Nanobody design against a Flavobacteriaceae histidine kinase

A histidine on one of the target's helices marks this site, with polar and charged residues around it and a patch of aromatic and aliphatic side chains nearby. The target is a histidine kinase from Flavobacteriaceae, possibly just one domain of it, and the binder is a 125-residue nanobody. All structures and outcomes here are computed predictions, with no measured affinity behind them.

Target sequence: MEHVVDLAYLNDISGGNELVRNKFLQVVKVEFPQEKAAYFDLMKSKKNKEAAELVHKIKNKFGILGLNNGYQIAVDYEEGLKVEDYSLKTNFETVLTVVSNYIQKI

Starting nanobody: QVQLQESGGGLVQAGGSLRLSCAASGRTSIIDAMGWFRQAPGKEREFVATIILFSGKTYYTDSVKGRFTISRDNAKNTVYLQMNSLKPDDTAVYYCAALLLPVSDPSDPRDYDYWGQGTQVTVSS

Modelled complex:
Amino acid sequence: MEHVVDLAYLNDISGGNELVRNKFLQVVKVEFPQEKAAYFDLMKSKKNKEAAELVHKIKNKFGILGLNNGYQIAVDYEEGLKVEDYSLKTNFETVLTVVSNYIQKI
Amino acid sequence: QVQLQESGGGLVQAGGSLRLSCAASGRTSIIDAMGWFRQAPGKEREFVATIILFSGKTYYTDSVKGRFTISRDNAKNTVYLQMNSLKPDDTAVYYCAALLLPVSDPSDPRDYDYWGQGTQVTVSS
Repeated sequence: MEHVVDLAYLNDISGGNELVRNKFLQVVKVEFPQEKAAYFDLMKSKKNKEAAELVHKIKNKFGILGLNNGYQIAVDYEEGLKVEDYSLKTNFETVLTVVSNYIQKI
Repeated sequence: QVQLQESGGGLVQAGGSLRLSCAASGRTSIIDAMGWFRQAPGKEREFVATIILFSGKTYYTDSVKGRFTISRDNAKNTVYLQMNSLKPDDTAVYYCAALLLPVSDPSDPRDYDYWGQGTQVTVSS
């Protein structure tokens, strides 16, 4: 499944205002690396409930970046973590890589 | 690197009014919305109201609609919660919170990035 960043949604909620859009992109660029690192730390410590809460927060960034399939993966993975279902872990972590690569370019 | 400071809590008779303030400091230019949550003893933190700082659009939980008004003063980086017609059920610690990115439903406390220390509101019967 391909994951491609699409800023159409972010542009729309920014009202076409480039400064507002860039503010939101800067928030993503600053916050996401810390959230990604925290996610891996929580998973290493097997703190599934805390990891699910962080996945919840991370998925909002997927939505902002138009990663709609990735957003749905995160919704399902969040629920899976609460019951120790890791079947979507690799799929979710693939989307994390897509975001990491994207924010390096901006 | 945002700090939030609530003020305006206190003791009030049922039917009375209070006005809460929340002043934001630090890197306030990154805040999308500010809002209020409350927590009564033995209960989970509950959404009260949020205002989108850019547009002024407001959101309220049903139990406070018509009685509470959230407003903003962007020049002061401050939001206010005017609480009228207070009821004993409104008794709680009220927390200010800041949201950095837009969300479709601002009622989920997990999406808020910064929190104040809380201010007590007590409504006596």

Numbering runs sequentially along each chain and follows no antibody scheme. At the start, the binder's CDR3 supplies most of the interface: L100, L101 and P102 lie on the target's hydrophobic patch, which includes I13, F24, V27 and I64, while D108, R110 and D111 hydrogen bond to the histidine, H56. Each design changes one binder residue in the baseline, the best design so far.

D113S, in CDR3, is predicted to bind worse than the starting baseline. The aspartate forms a salt bridge with target K57, though it also sits near the like-charged E31. Serine removes the charge, and the design has no reliable pose from which to read new contacts.

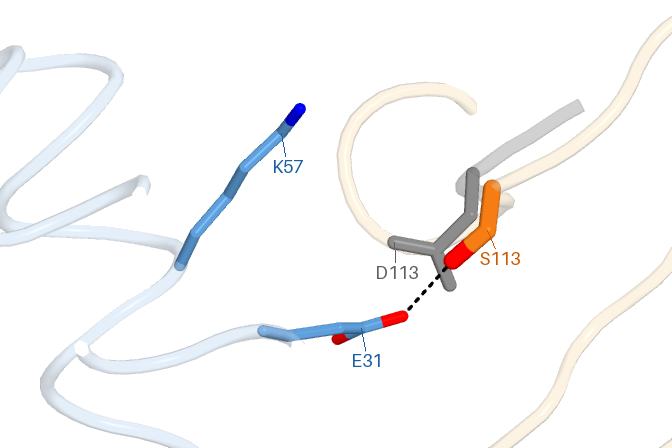
Binder change D113S near target E31 and K57, with the old side chain in gray, the new one in orange and target residues in blue. These views use one predicted model apiece and draw its polar contacts as dashes; the description keeps to bonds found in a majority of the models.

R110Y, also in CDR3, is expected to reduce affinity. The arginine lies against target H56, hydrogen bonds to it and makes a salt bridge with E78. Tyrosine cannot supply that positive charge, which may matter, although the pose is too uncertain to show what the ring does.

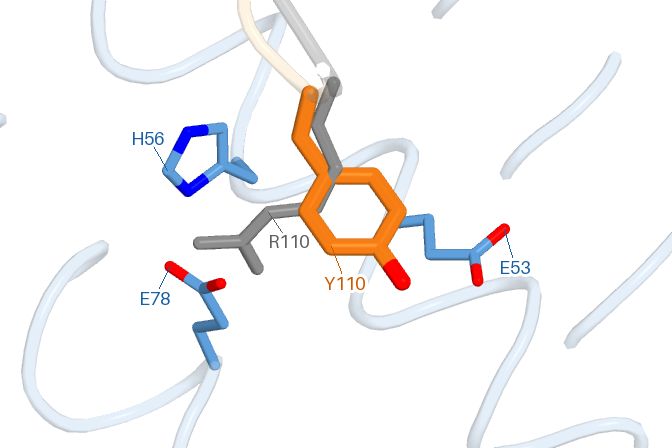
R110Y with target E53, H56 and E78.

Next door, D111T ranks lower. The aspartate hydrogen bonds to target H56 and N60, and a short, neutral threonine is probably a poor substitute for a carboxylate spanning the two. Again no dependable placement emerges.

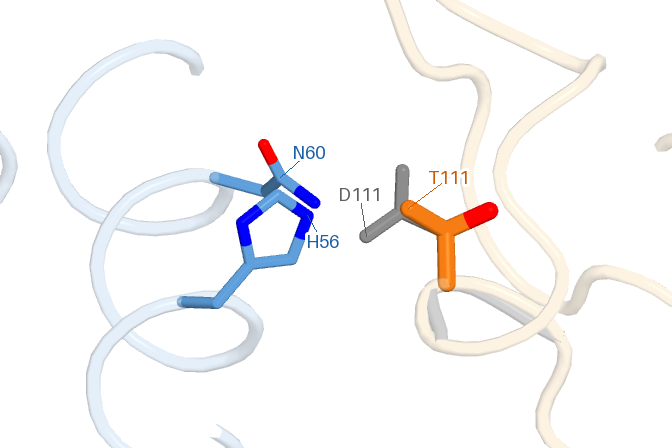
D111T, laid onto the earlier design's pose, with target H56 and N60.

D113E ranks about level with the baseline and is not kept. The longer acid makes no lasting contact, giving up the salt bridge with target K57 but also escaping E31. The binder shifts: F54 gains target F24 and V103 gains Y9 and N60, while L100 leaves V27 and D108 loses its hydrogen bond to H56. The salt bridge therefore looks dispensable, and its loss alone does not explain the serine result.

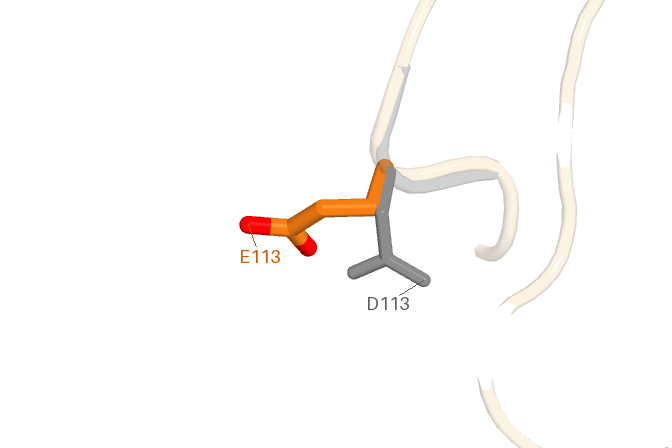
D113E, with the old binder laid onto the new pose and no target residue near enough to draw.

With I31F in CDR1, predicted affinity is essentially unchanged, and the baseline stays. The isoleucine only grazes target K23, and the phenylalanine finds no regular partner. Binder I30 picks up target V27, while R110 loses its hydrogen bond to H56.

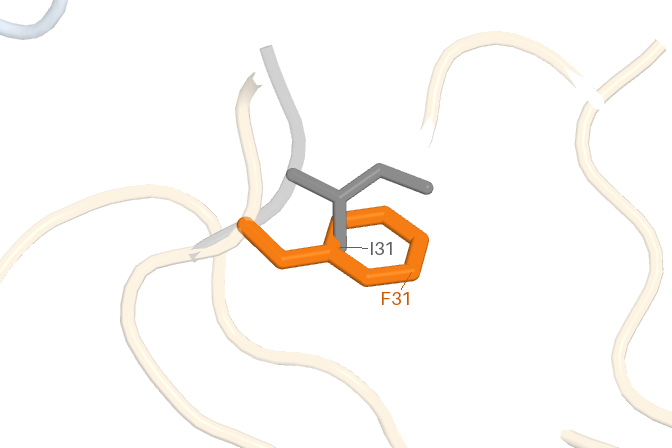
I31F, with no target residue near enough to draw.

S104L, in CDR3, is expected to enhance affinity greatly. The serine has no consistent contact, whereas leucine nestles against target Y9, G63 and Y71. A glycine in a helix leaves a hollow, and with tyrosines alongside, this one plausibly suits a nonpolar side chain. The pose also moves: binder F54 reaches target S14, S55 reaches I13, and the V103 backbone hydrogen bonds to Y9. Binder L100 leaves target V27, D108 loses its bond to H56, and D113 moves away from E31. This design becomes the baseline.

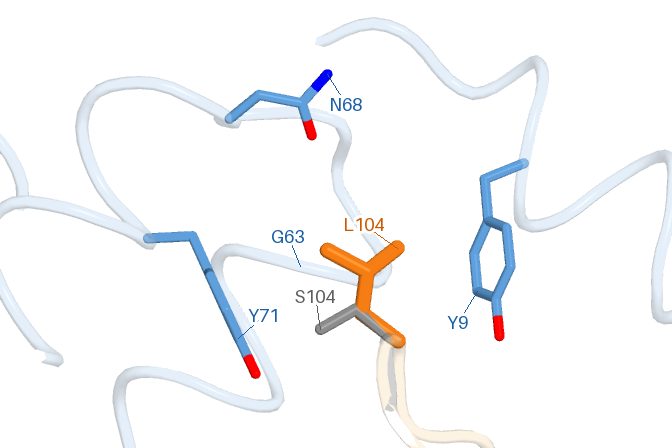
S104L, with the old binder laid onto the new pose, beside target Y9, G63, N68 and Y71.

D32N, in CDR1, is predicted to bind about as well as that baseline and is not carried forward. Both side chains rest on target F24, suggesting that the charge matters little here.

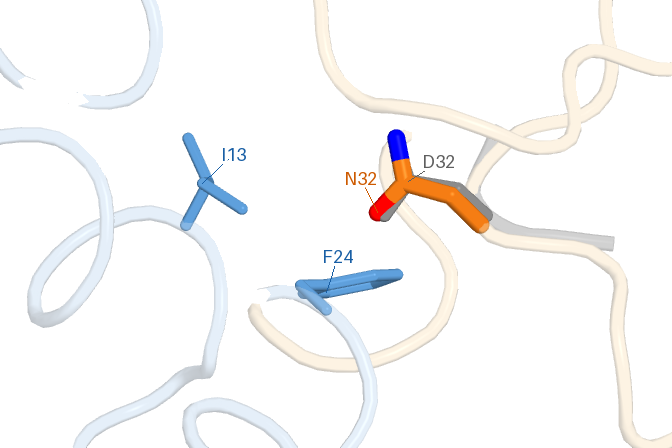
D32N with target I13 and F24.

R110L is predicted to destabilize the complex. In this baseline the arginine still lies on target H56 and pairs with E78, despite the nearby positive charges of K59 and K82. Leucine holds no contact, so relief from those lysines apparently does not repay the loss.

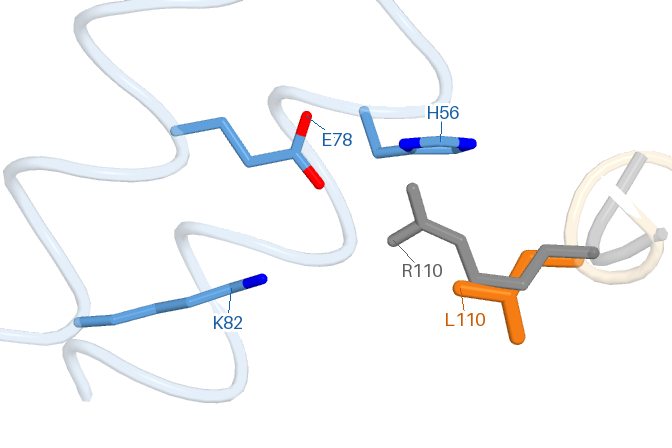
R110L with target H56, E78 and K82.

L104D ranks lower. The aspartate hydrogen bonds to target Y9 but gives up the leucine's packing on Y9, G63 and Y71. Binder F54, S55 and L101 also lose target S14, I13 and I64, respectively, although L100 regains V27 and D113 pairs with target K57. A hydrogen bond seems poor compensation for putting a charge where nonpolar packing was.

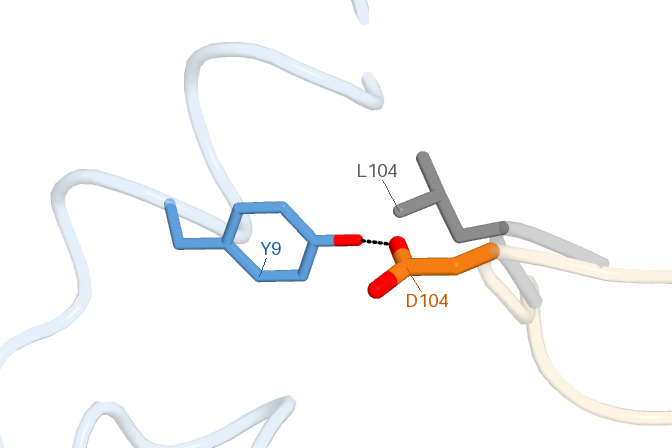
L104D, with the old binder laid onto the new pose, beside target Y9.

For D32W the prediction is worse binding. Tryptophan keeps the aspartate's contact with target F24 and adds I13, so the contacts do not account for the result. The large ring may be hard to accommodate.

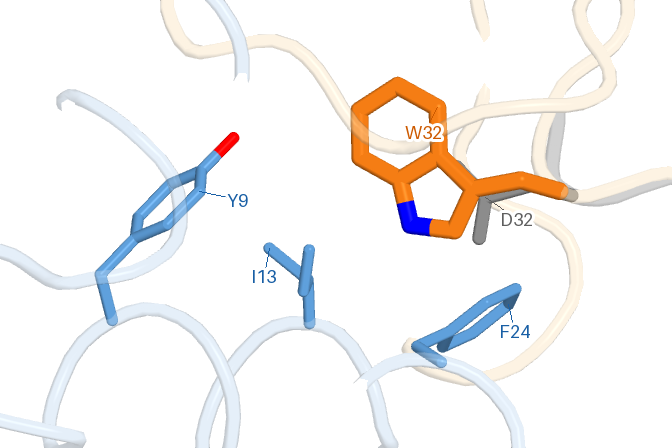
D32W with target Y9, I13 and F24.

D108H, in CDR3, is expected to reduce affinity. The aspartate only brushes target H56 in this baseline, and the histidine makes no persistent contact. Binder R110 gains a salt bridge with target E53, while F54 loses S14. With so little direct contact at stake, the effect may be indirect, perhaps through the shape of the loop.

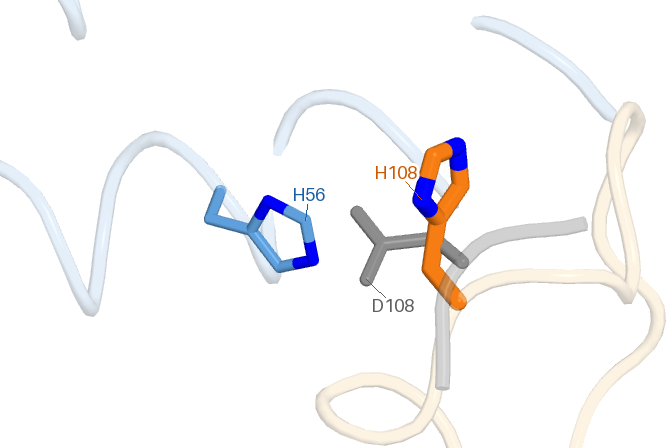
D108H with target H56.

R110N is predicted to bind worse. Asparagine is polar but short and neutral, and it keeps neither the arginine's packing on target H56 nor its salt bridge with E78. Polarity alone appears insufficient.

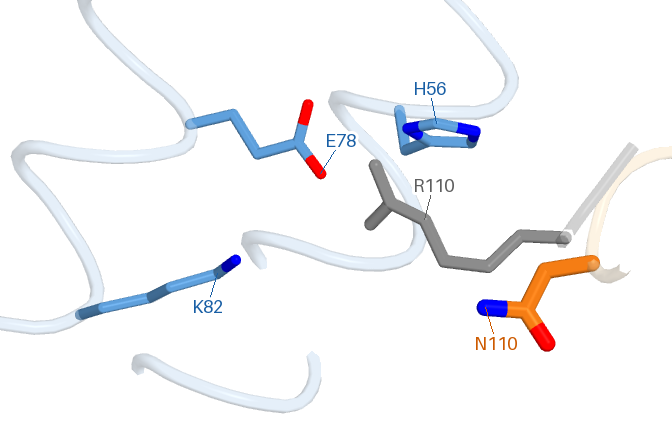
R110N with target H56, E78 and K82.

D111H ranks far lower. The baseline aspartate both touches target H56 and hydrogen bonds to H56 and N60, whereas the histidine design settles into no trustworthy pose. Together with the threonine result, this points to a need for a compact carboxylate.

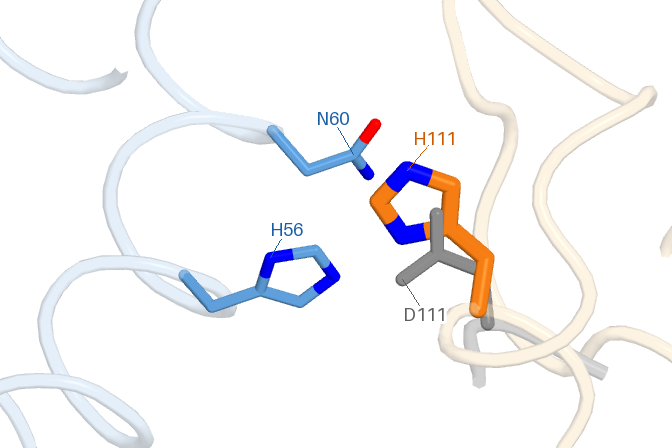
D111H with target H56 and N60.

R110G is predicted to destabilize the complex severely. With the side chain gone, the contacts with target H56 and E78 disappear. Glycine may also loosen CDR3, which could explain why the penalty exceeds those for leucine and asparagine.

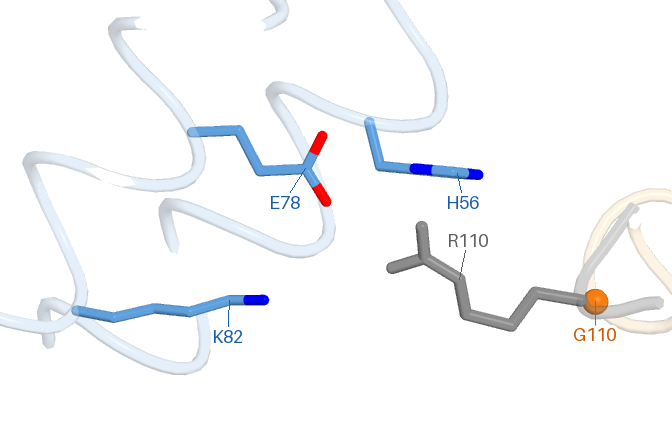
R110G with target H56, E78 and K82.

I52D, in CDR2, is expected to enhance affinity. Isoleucine and aspartate both sit against target I13, and no new polar partner appears, so the contacts leave the gain unexplained. The baseline now carries I52D/S104L.

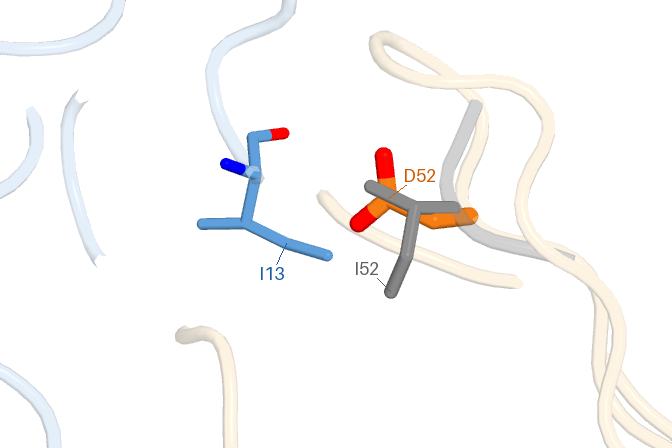
I52D with target I13.

F54V, in the same loop, is predicted to bind much worse. The phenylalanine spans target S14, V20 and F24, while valine reaches only S14. It is still hydrophobic, but probably too small to cover this part of the patch.

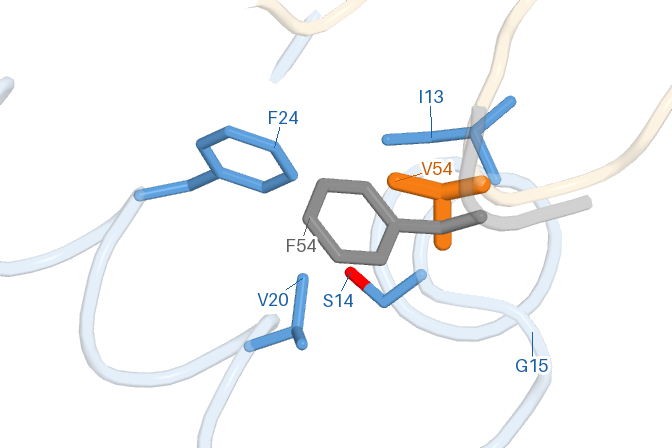
F54V with target I13, S14, G15, V20 and F24.

L104Y is expected to reduce affinity sharply. Tyrosine retains the leucine's contacts with target G63 and Y71 but loses Y9. The hollow seems to select for shape, with a long, flat ring fitting less well than a branched aliphatic group.

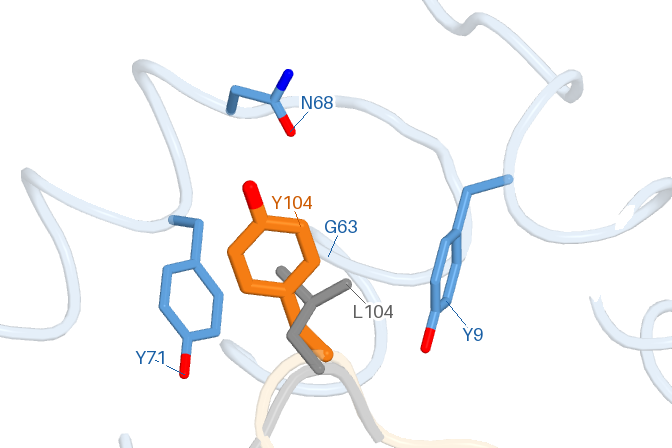
L104Y with target Y9, G63, N68 and Y71.

L101I, in CDR3, is predicted to stabilize the complex. The leucine touches target F24, V27 and I64, and isoleucine keeps only I64. Elsewhere, binder K57 comes to rest on target I13, and binder D108 on H56. The gain may come from a small reseating of the loops, since the side chain itself touches less. The change is kept.

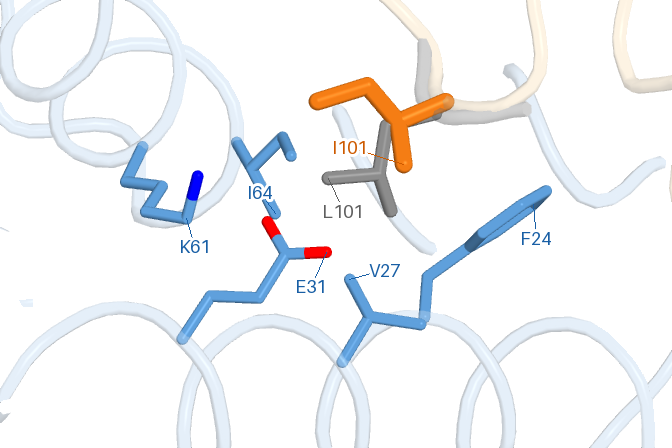
L101I with target F24, V27, E31, K61 and I64.

The best design overall is I52D/L101I/S104L. It ranks far higher than the starting nanobody, and its interface is predicted with confidence.

Final nanobody: QVQLQESGGGLVQAGGSLRLSCAASGRTSIIDAMGWFRQAPGKEREFVATIDLFSGKTYYTDSVKGRFTISRDNAKNTVYLQMNSLKPDDTAVYYCAALLIPVLDPSDPRDYDYWGQGTQVTVSS

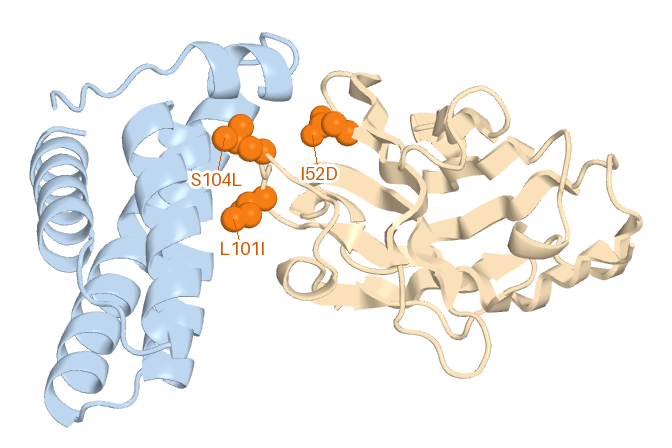
The final complex, with the target in pale blue, the binder in pale orange and the side chains that differ from the start as orange spheres.

Against this target, the predictions favor a binder that combines fitted hydrophobic packing with a polar grip on H56. Binder position 104 does best with leucine, set against target Y9, G63 and Y71, and position 54 favors a large aromatic side chain reaching V20 and F24. Between them, binder P102 covers target Y9, I13 and F24, and the V103 backbone bonds to Y9, though neither position is varied here. Isoleucine is preferred to leucine at 101, against target I64, and aspartate to isoleucine at 52, for reasons the contacts leave unclear.

On the polar side, the predictions favor keeping binder R110, long and positive enough to engage target H56 and E78, and D111, whose carboxylate links H56 and N60. Aspartate is also preferred to histidine at 108. There is some latitude for phenylalanine at 31, asparagine at 32 and glutamate at 113. The changes to avoid, by these predictions, are neutral replacements at 110 or 111, serine at 113, a smaller side chain at 54, tryptophan at 32, and an acid or a bulky ring at 104.